# Minibinder mutations at a helical surface of a bacterial P-II protein

The target was a bacterial P-II family nitrogen regulator. The site was a mostly helical surface, rich in glutamates, with a small hydrophobic patch among them.

Target sequence: MKLFVFICNKPEKMEEILEGFLEVGITGATIIDSLGMGRILATEVPIFAGLRKSFFGAATASNKTIISVIREPEKIQAAYHIIEEACGSLDDPGVGIAFTLPVESVKGLMPETE

Starting 72-residue minibinder: SRTAARLRLLEERFVERLKQMKDPVAAGLYAWRFRRARRQYERGEISEAEVQRLVEEVRREAGVTDVEIDVN

Predicted structure:
């Protein structure tokens, strides 16, 4: 059983990714508004405080992170496929990063839809 | 449009056929890819020829030979 993580630099693609997750039986995902270091540096380098009054607000909406506990390896492979179909190859710049972590134990995991 | 209406009918038939697959994860993935292509066409992101090619590719990869894909 794995924690699937995708840090998505194309937040406009999020709705279609989540629809794909549902179609392959991934029903428990949490979306976190997140901020990448490269985004902060790109917006901070020519900074004047008055011109950047919504600095943290804008930066906090710059990308989105999906997390989901997934039991089945075939669903993890489908999740990678959905992400790359929607966003482009994860090997390409500007898409994001996806990875998995082992989950030692879990409580509160809801049954997946068939 | 006429093509969009045709695509929605083809989608219903294709998704219904996918329910016969033994691998529900793969079936879901192919259904999602078909719907994605239709939505791209409806949003004007791809042409009629492109959506025809994409949905035919999905049909071929899914191994579905008993549903004809013609968006015209």
């Amino acid at each position: 059983m794995k924690l699937f993580v995708f840090i998505c630099n194309k937040p406009e693609k999020m709705e279609e990714i989540l629809e794909g997750f549902l179609e392959v039986g991934i029903t428990g995902a949490t979306i976190i508004d997140s901020l990448g270091m490269g985004r902060i540096l790109a917006t901070e380098v020519p900074i004047f405080a008055g011109l950047r009054k919504s600095f943290f607000g804008a930066a906090t909406a710059s990308n989105k992170t999906i997390i989901s506990v997934i039991r089945e390896p075939e669903k993890i492979q489908a999740a990678y496929h959905i992400i790359e179909e929607a966003c482009g190859s994860l090997d390409d710049p500007g898409v994001g990063i996806a990875f998995t972590l082992p989950v030692e134990s879990v409580k509160g995991l809801m049954p997946e839809t068939e | 449009s006429r093509t969009a209406a045709r695509l929605r009918l083809l989608e219903e038939r294709f998704v219904e056929r996918l329910k016969q697959m033994k691998d529900p994860v793969a079936a879901g993935l192919y259904a999602w890819r078909f719907r994605r292509a239709r939505r791209q066409y409806e949003r004007g992101e791809i042409s009629e020829a492109e959506v025809q090619r994409l949905v035919e590719e999905v049909r071929r990869e899914a191994g579905v030979t008993d549903v004809e894909i013609d968006v015209n």

All structures and outcomes here were predicted computationally, and none was measured. Each trial was compared with the best design up to that point, called the reference. The binder initially met the site with its second helix.

## The binder's second helix

Trial 1 combined Leu29Tyr, Glu56Ser and Asp70Asn, and the modelled interface improved. Tyr29 lay against target His81 and Ile82, as leucine had, while binder Arg33 gained contact with target Glu85. Positions 56 and 70 stayed off the interface, making the larger aromatic surface a plausible but unisolated cause. This became the reference.

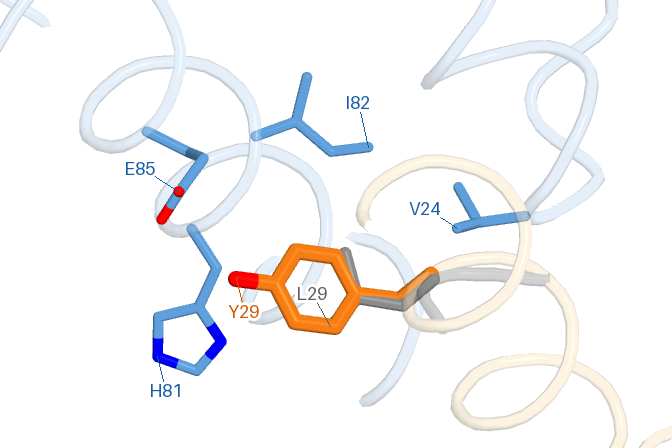
Leu29Tyr near target His81, Ile82 and Glu85, with the old side chain gray, the new one orange and target residues blue. Throughout, dashed lines are the polar contacts of just the one model drawn; some don't hold up in repeat predictions, and the text doesn't count them.

Trial 2, with Val25Glu, Tyr29Phe and Arg36Met, was expected to reduce affinity sharply. No reliable pose emerged. Val25 had nestled against target Val24, Glu74 and Lys75, and Arg36 had paired with target Glu16 and Glu85. Adding a negative charge and removing a positive one probably suited this acidic surface poorly.

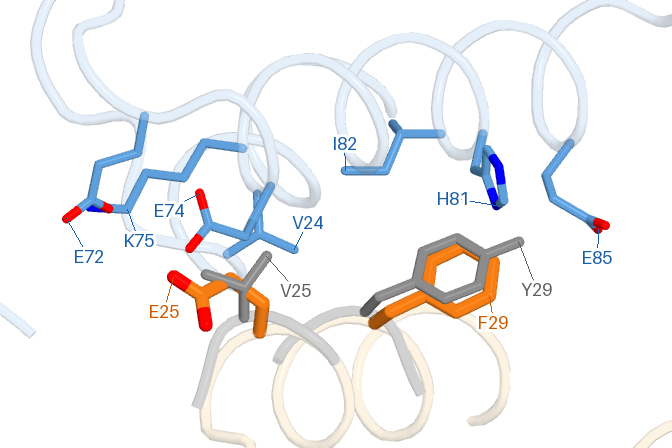
Val25Glu and Tyr29Phe near target Val24, Glu74, Lys75, His81 and Ile82.

With Arg35Leu and Arg39Asn in trial 3, the modelled interface deteriorated severely. The binder could not be placed with confidence. These arginines had formed salt bridges to target Glu23 and Glu19, respectively, which neutral replacements could not supply.

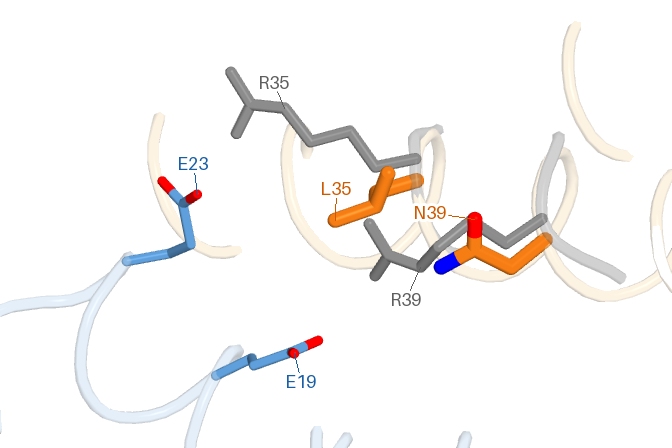
Arg35Leu and Arg39Asn, overlaid on the reference pose, beside target Glu19 and Glu23.

Trial 4 paired Arg33Thr with Arg36Phe, greatly reducing expected affinity. Thr33 lost contact with target Glu85. Phe36 rested on target Glu16, Glu85 and Ala86, but lacked arginine's salt bridges and its hydrogen bond to the Glu85 backbone. A new bridge from binder Arg43 to target Glu16 apparently could not compensate.

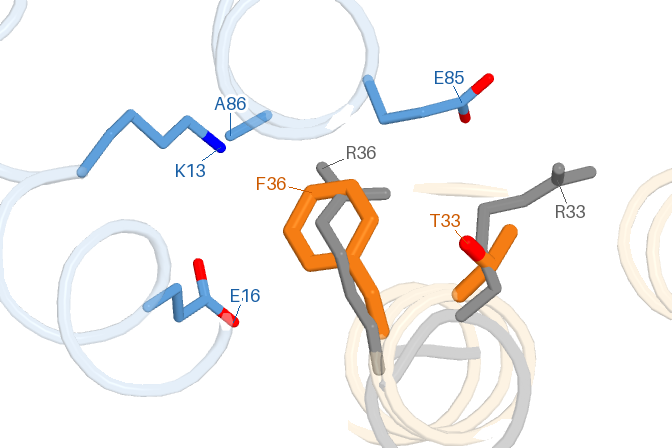
Arg33Thr and Arg36Phe near target Lys13, Glu16, Glu85 and Ala86.

Trial 5 introduced Val25Asn, Tyr29Trp and Ala31Asn, and the modelled interface deteriorated badly. Docking became uncertain. Asparagine replaced a hydrophobic contact at 25, tryptophan added bulk beside target His81, and Ala31 had only grazed target Glu23. Any of these mutations might have contributed.

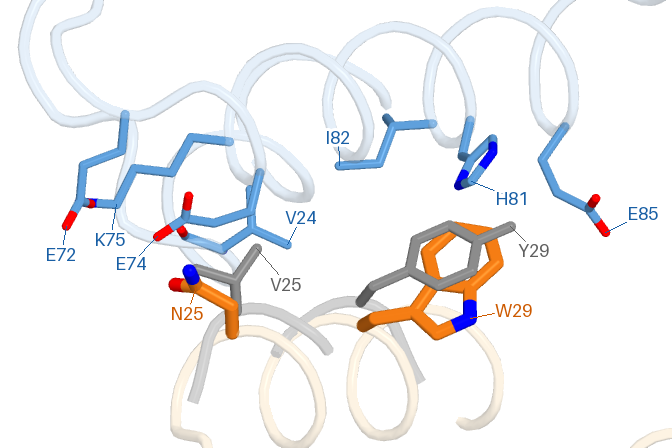
Val25Asn and Tyr29Trp near target Val24, Lys75, His81 and Ile82.

## The middle of the site and its flanks

Trp32Arg, Glu45Gly and Gly63Asn, in trial 6, were expected to reduce affinity drastically. There was no dependable pose. Trp32 had covered target Glu19, Gly20, Glu23, Ile82 and Glu85 and hydrogen-bonded to the Glu16 backbone. Glycine leaves room for a broad ring, which arginine would replace poorly, although the remote loop mutations could also have mattered.

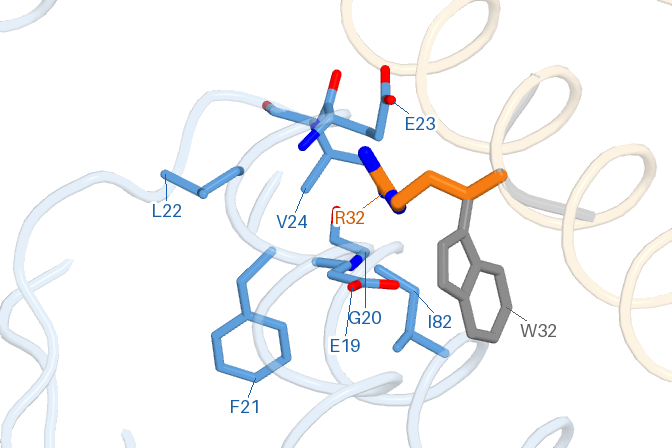
Trp32Arg, overlaid on the reference pose, near target Glu19, Gly20, Glu23 and Ile82.

In trial 7, Tyr29Arg and Glu48Pro made the modelled interface deteriorate markedly. Arg29 still touched target His81 but lost Ile82, and binder Arg33 stopped lying against target Glu85. A charged side chain probably covered this patch less well, though proline may also have disturbed the binder's third helix.

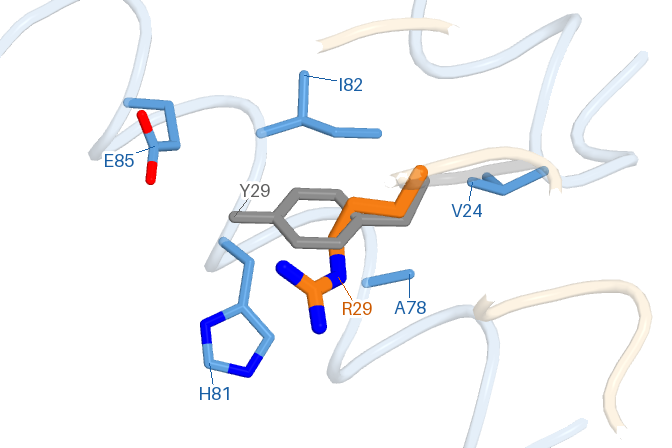
Tyr29Arg near target His81, Ile82 and Glu85.

Trial 8 tested Ala31Asn with Trp32Lys, and expected affinity fell steeply. The prediction gave no trustworthy arrangement. Like arginine, lysine lacked the ring that had covered target Gly20 and Ile82, suggesting that positive charge was no substitute for shape here. Asn31 remained a possible contributor.

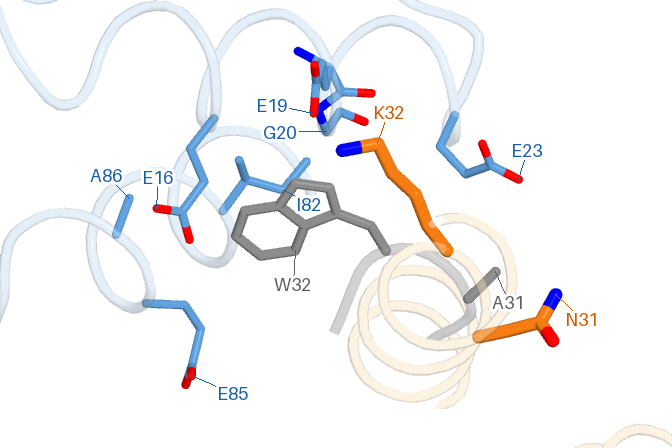
Ala31Asn and Trp32Lys near target Glu16, Gly20, Glu23 and Ile82.

Val25His, Arg35Lys and Arg36Lys were expected to reduce affinity in trial 9. His25 gained hydrogen bonds to target Glu72 and the Val24 backbone, while the lysines kept the salt bridges to target Glu23, Glu16 and Glu85. Preserved charge may have limited the damage, but the contacts did not clearly explain the decline.

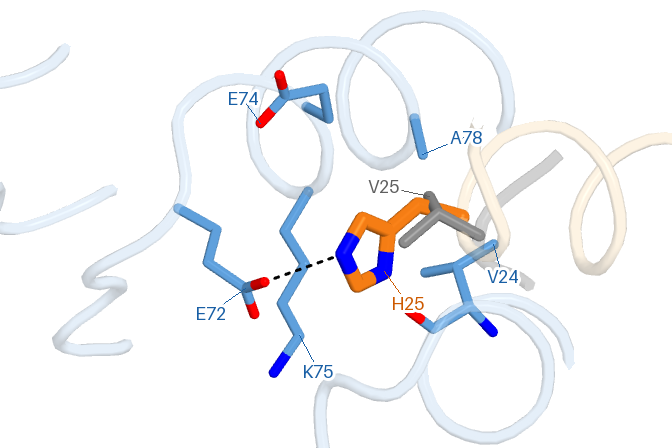
Val25His near target Val24, Glu72, Glu74 and Lys75.

Trial 10 brought Tyr29Met and Arg33Ala together, and the modelled interface deteriorated greatly. Met29 touched target Val24, Ala78 and His81, leaving Ile82. Ala33 could not reach target Glu85, and binder Arg36 lost its salt bridge there too, suggesting that these neighbouring contacts supported one another.

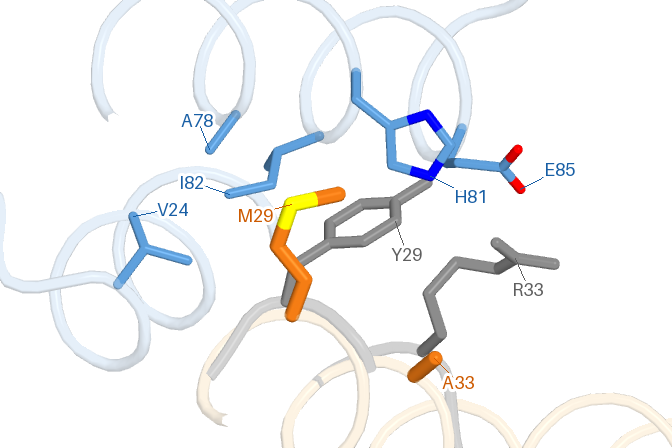
Tyr29Met and Arg33Ala near target Val24, Ala78, His81 and Glu85.

For trial 11, Gly28Val, Arg35Asn and Arg39Phe were expected to reduce affinity substantially. The binder's placement was unresolved. The charges facing target Glu23 and Glu19 were again removed, and valine may have crowded target Glu23 and Val24, which Gly28 had just skimmed.

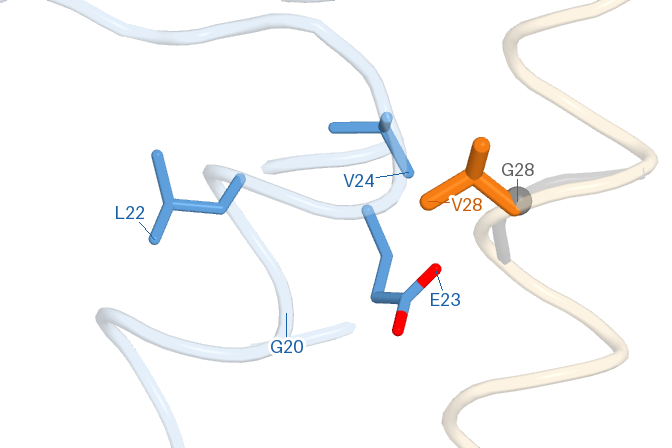
Gly28Val, overlaid on the reference pose, near target Gly20, Glu23 and Val24.

## The binder's other helices

Trial 12 made Arg13Glu, Leu54Gln and Glu61Asp, leaving the modelled interface essentially unchanged. These positions in the first and third helices had no stable target contact before or after, which probably explained why even a charge reversal was tolerated. The reference stayed in place.

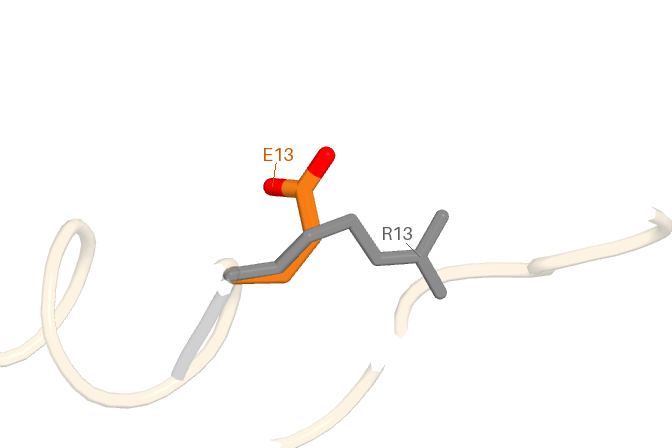
Arg13Glu, with no target residue near enough to be drawn.

## The target's glutamates and adjoining patch

Gly28Asn, Arg33Glu and Arg39Lys followed in trial 13, with a large reduction in expected affinity. No convincing pose was found. Glu33 put a negative charge where arginine had paired with target Glu85, and Asn28 added bulk close to the target. Lys39 at least preserved its charge.

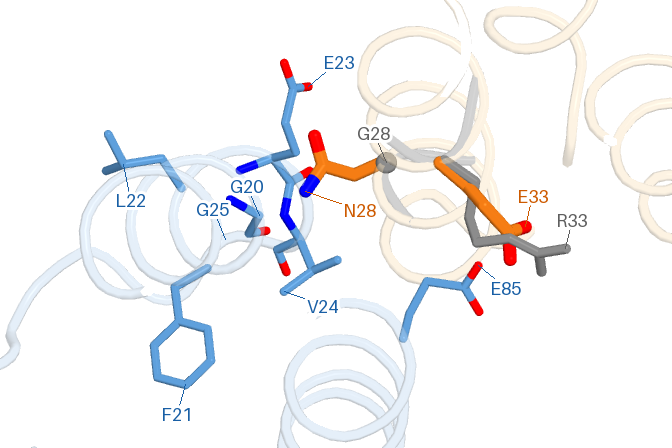
Gly28Asn and Arg33Glu, overlaid on the reference pose, near target Glu23, Val24 and Glu85.

The modelled interface deteriorated heavily under Tyr29Arg and Arg35Lys in trial 14. Lys35 maintained the bridge to target Glu23, but Arg29 again lost target Ile82, and binder Arg36 lost its bridge to target Glu85. Recurring without the proline, this result strengthened the suspicion against arginine at 29.

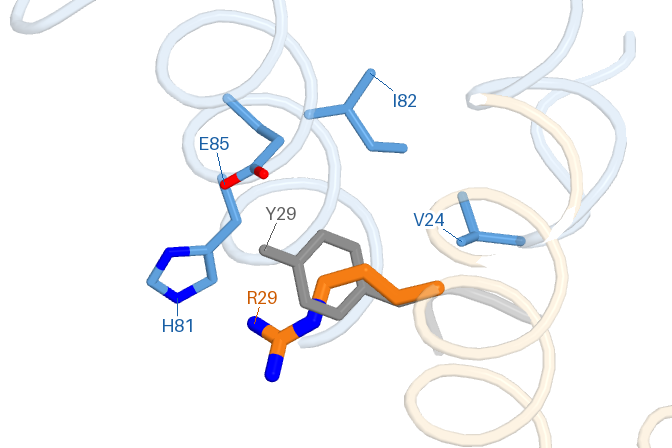
Tyr29Arg beside target Val24, His81, Ile82 and Glu85.

Trial 15, Arg33Tyr plus Arg36Asn, was expected to reduce affinity considerably. Tyr33 leaned on target Glu85 and Asn36 on target Glu16, but neither could form the former salt bridges. As in trial 4, touching these glutamates seemed insufficient without opposite charge.

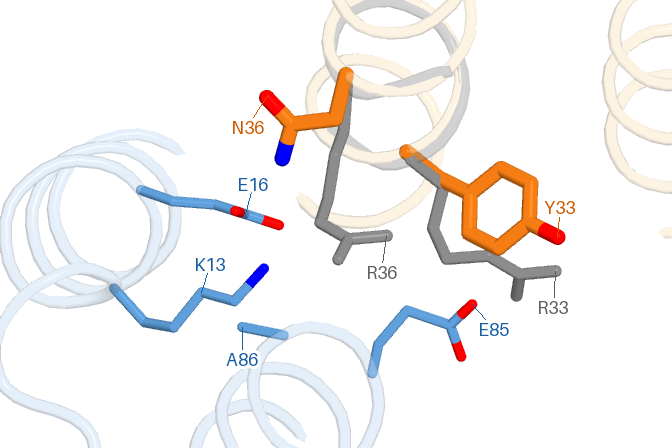
Arg33Tyr and Arg36Asn near target Lys13, Glu16, Glu85 and Ala86.

In trial 16, Asp23Ser and Arg39Lys were expected to enhance affinity. Binder Asp23, in a loop, had made no lasting contact, whereas Ser23 hydrogen-bonded to target Glu74. Lys39 kept the bridge to target Glu19. The new bond and reduced charge repulsion offered a likely explanation, although neither mutation was tested alone. This became the reference.

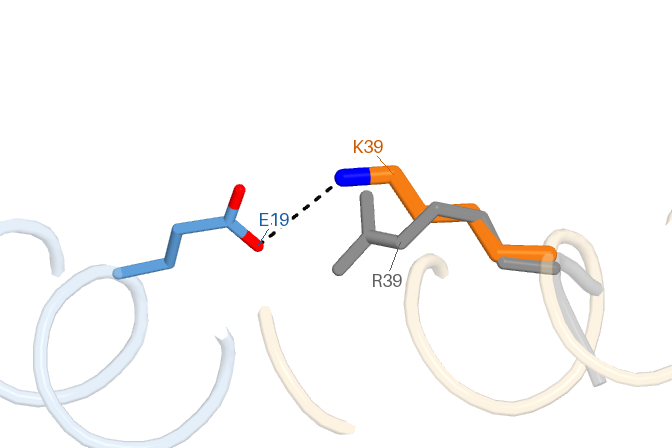
Arg39Lys beside target Glu19.

Trial 17 combined Tyr29Leu with Arg36Gln, and the modelled interface deteriorated sharply. Leu29 retained target His81 and Ile82. Gln36 still touched target Glu16, but without arginine's salt bridges or backbone hydrogen bond, and binder Arg33 no longer rested on target Glu85.

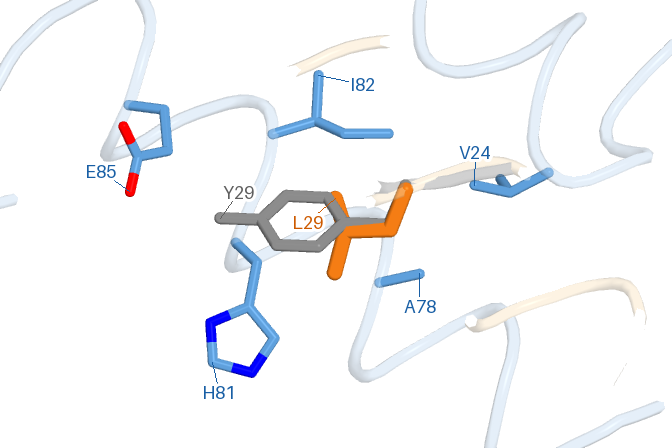
Tyr29Leu near target Ala78, His81 and Ile82.

With Val25Ile and Arg36Glu, trial 18 showed a severe drop in expected affinity. The pose became unreliable. Isoleucine was a modest enlargement beside target Val24, whereas Glu36 placed negative charge where arginine had bridged target Glu16 and Glu85, making repulsion the likelier cause.

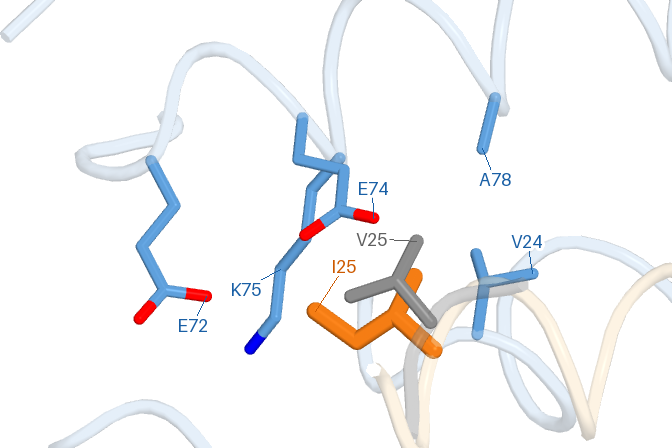
Val25Ile, overlaid on the reference pose, near target Val24, Glu74 and Lys75.

Trial 19 used Tyr29Leu and Arg36Lys, and the modelled interface deteriorated. Leu29 again met target His81 and Ile82, while Lys36 bridged to target Glu16 but lost Glu85. The decline was milder than in trial 17, which differed only at 36, so lysine was preferred to glutamine there, probably for its charge.

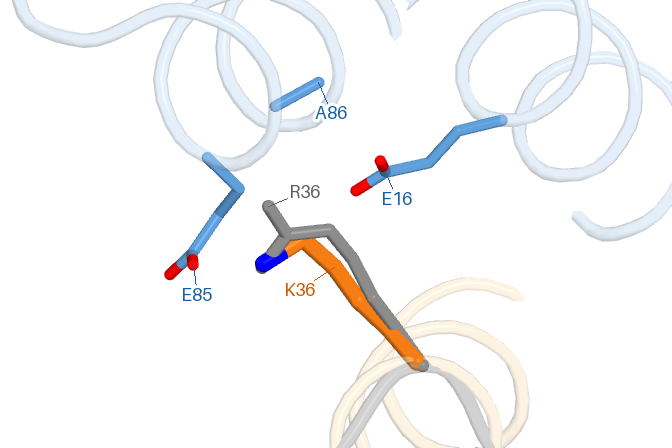
Arg36Lys near target Glu16, Glu85 and Ala86.

## What this target wants from a binder

The best design came from trial 16, carrying Asp23Ser, Leu29Tyr, Arg39Lys, Glu56Ser and Asp70Asn. Its modelled interface was confidently placed and improved on the start.

Final sequence: SRTAARLRLLEERFVERLKQMKSPVAAGYYAWRFRRARKQYERGEISEAEVQRLVSEVRREAGVTDVEINVN

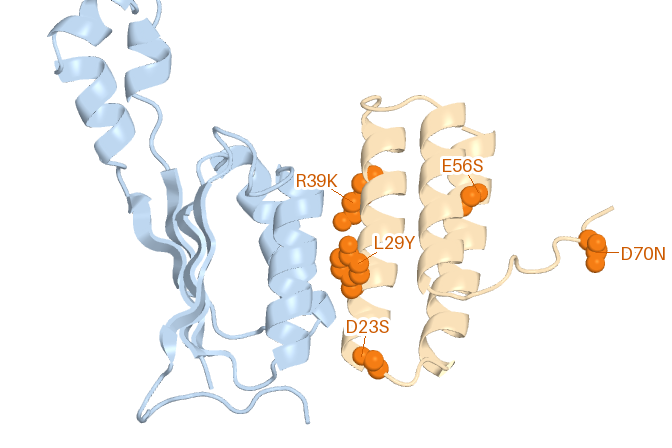
The final complex, with the target pale blue, the binder pale orange and side chains differing from the start as orange spheres.

The predictions favored a helix with a hydrophobic centre and positively charged flanks. Binder Trp32 covered target Gly20 and Ile82, Tyr29 met target His81 and Ile82, and Val25 fitted against target Val24, Glu74 and Lys75. Binder Ser23 added a hydrogen bond to target Glu74.

Around that core, the predictions favored Arg33 facing target Glu85, Arg35 facing target Glu23, Arg36 spanning target Glu16 and Glu85, and lysine or arginine at 39 facing target Glu19. They disfavored neutral or acidic residues at these positions, a charged replacement for either aromatic ring, and added bulk at binder Gly28 or Ala31. Because mutations came in groups, these overall patterns were better supported than any single substitution.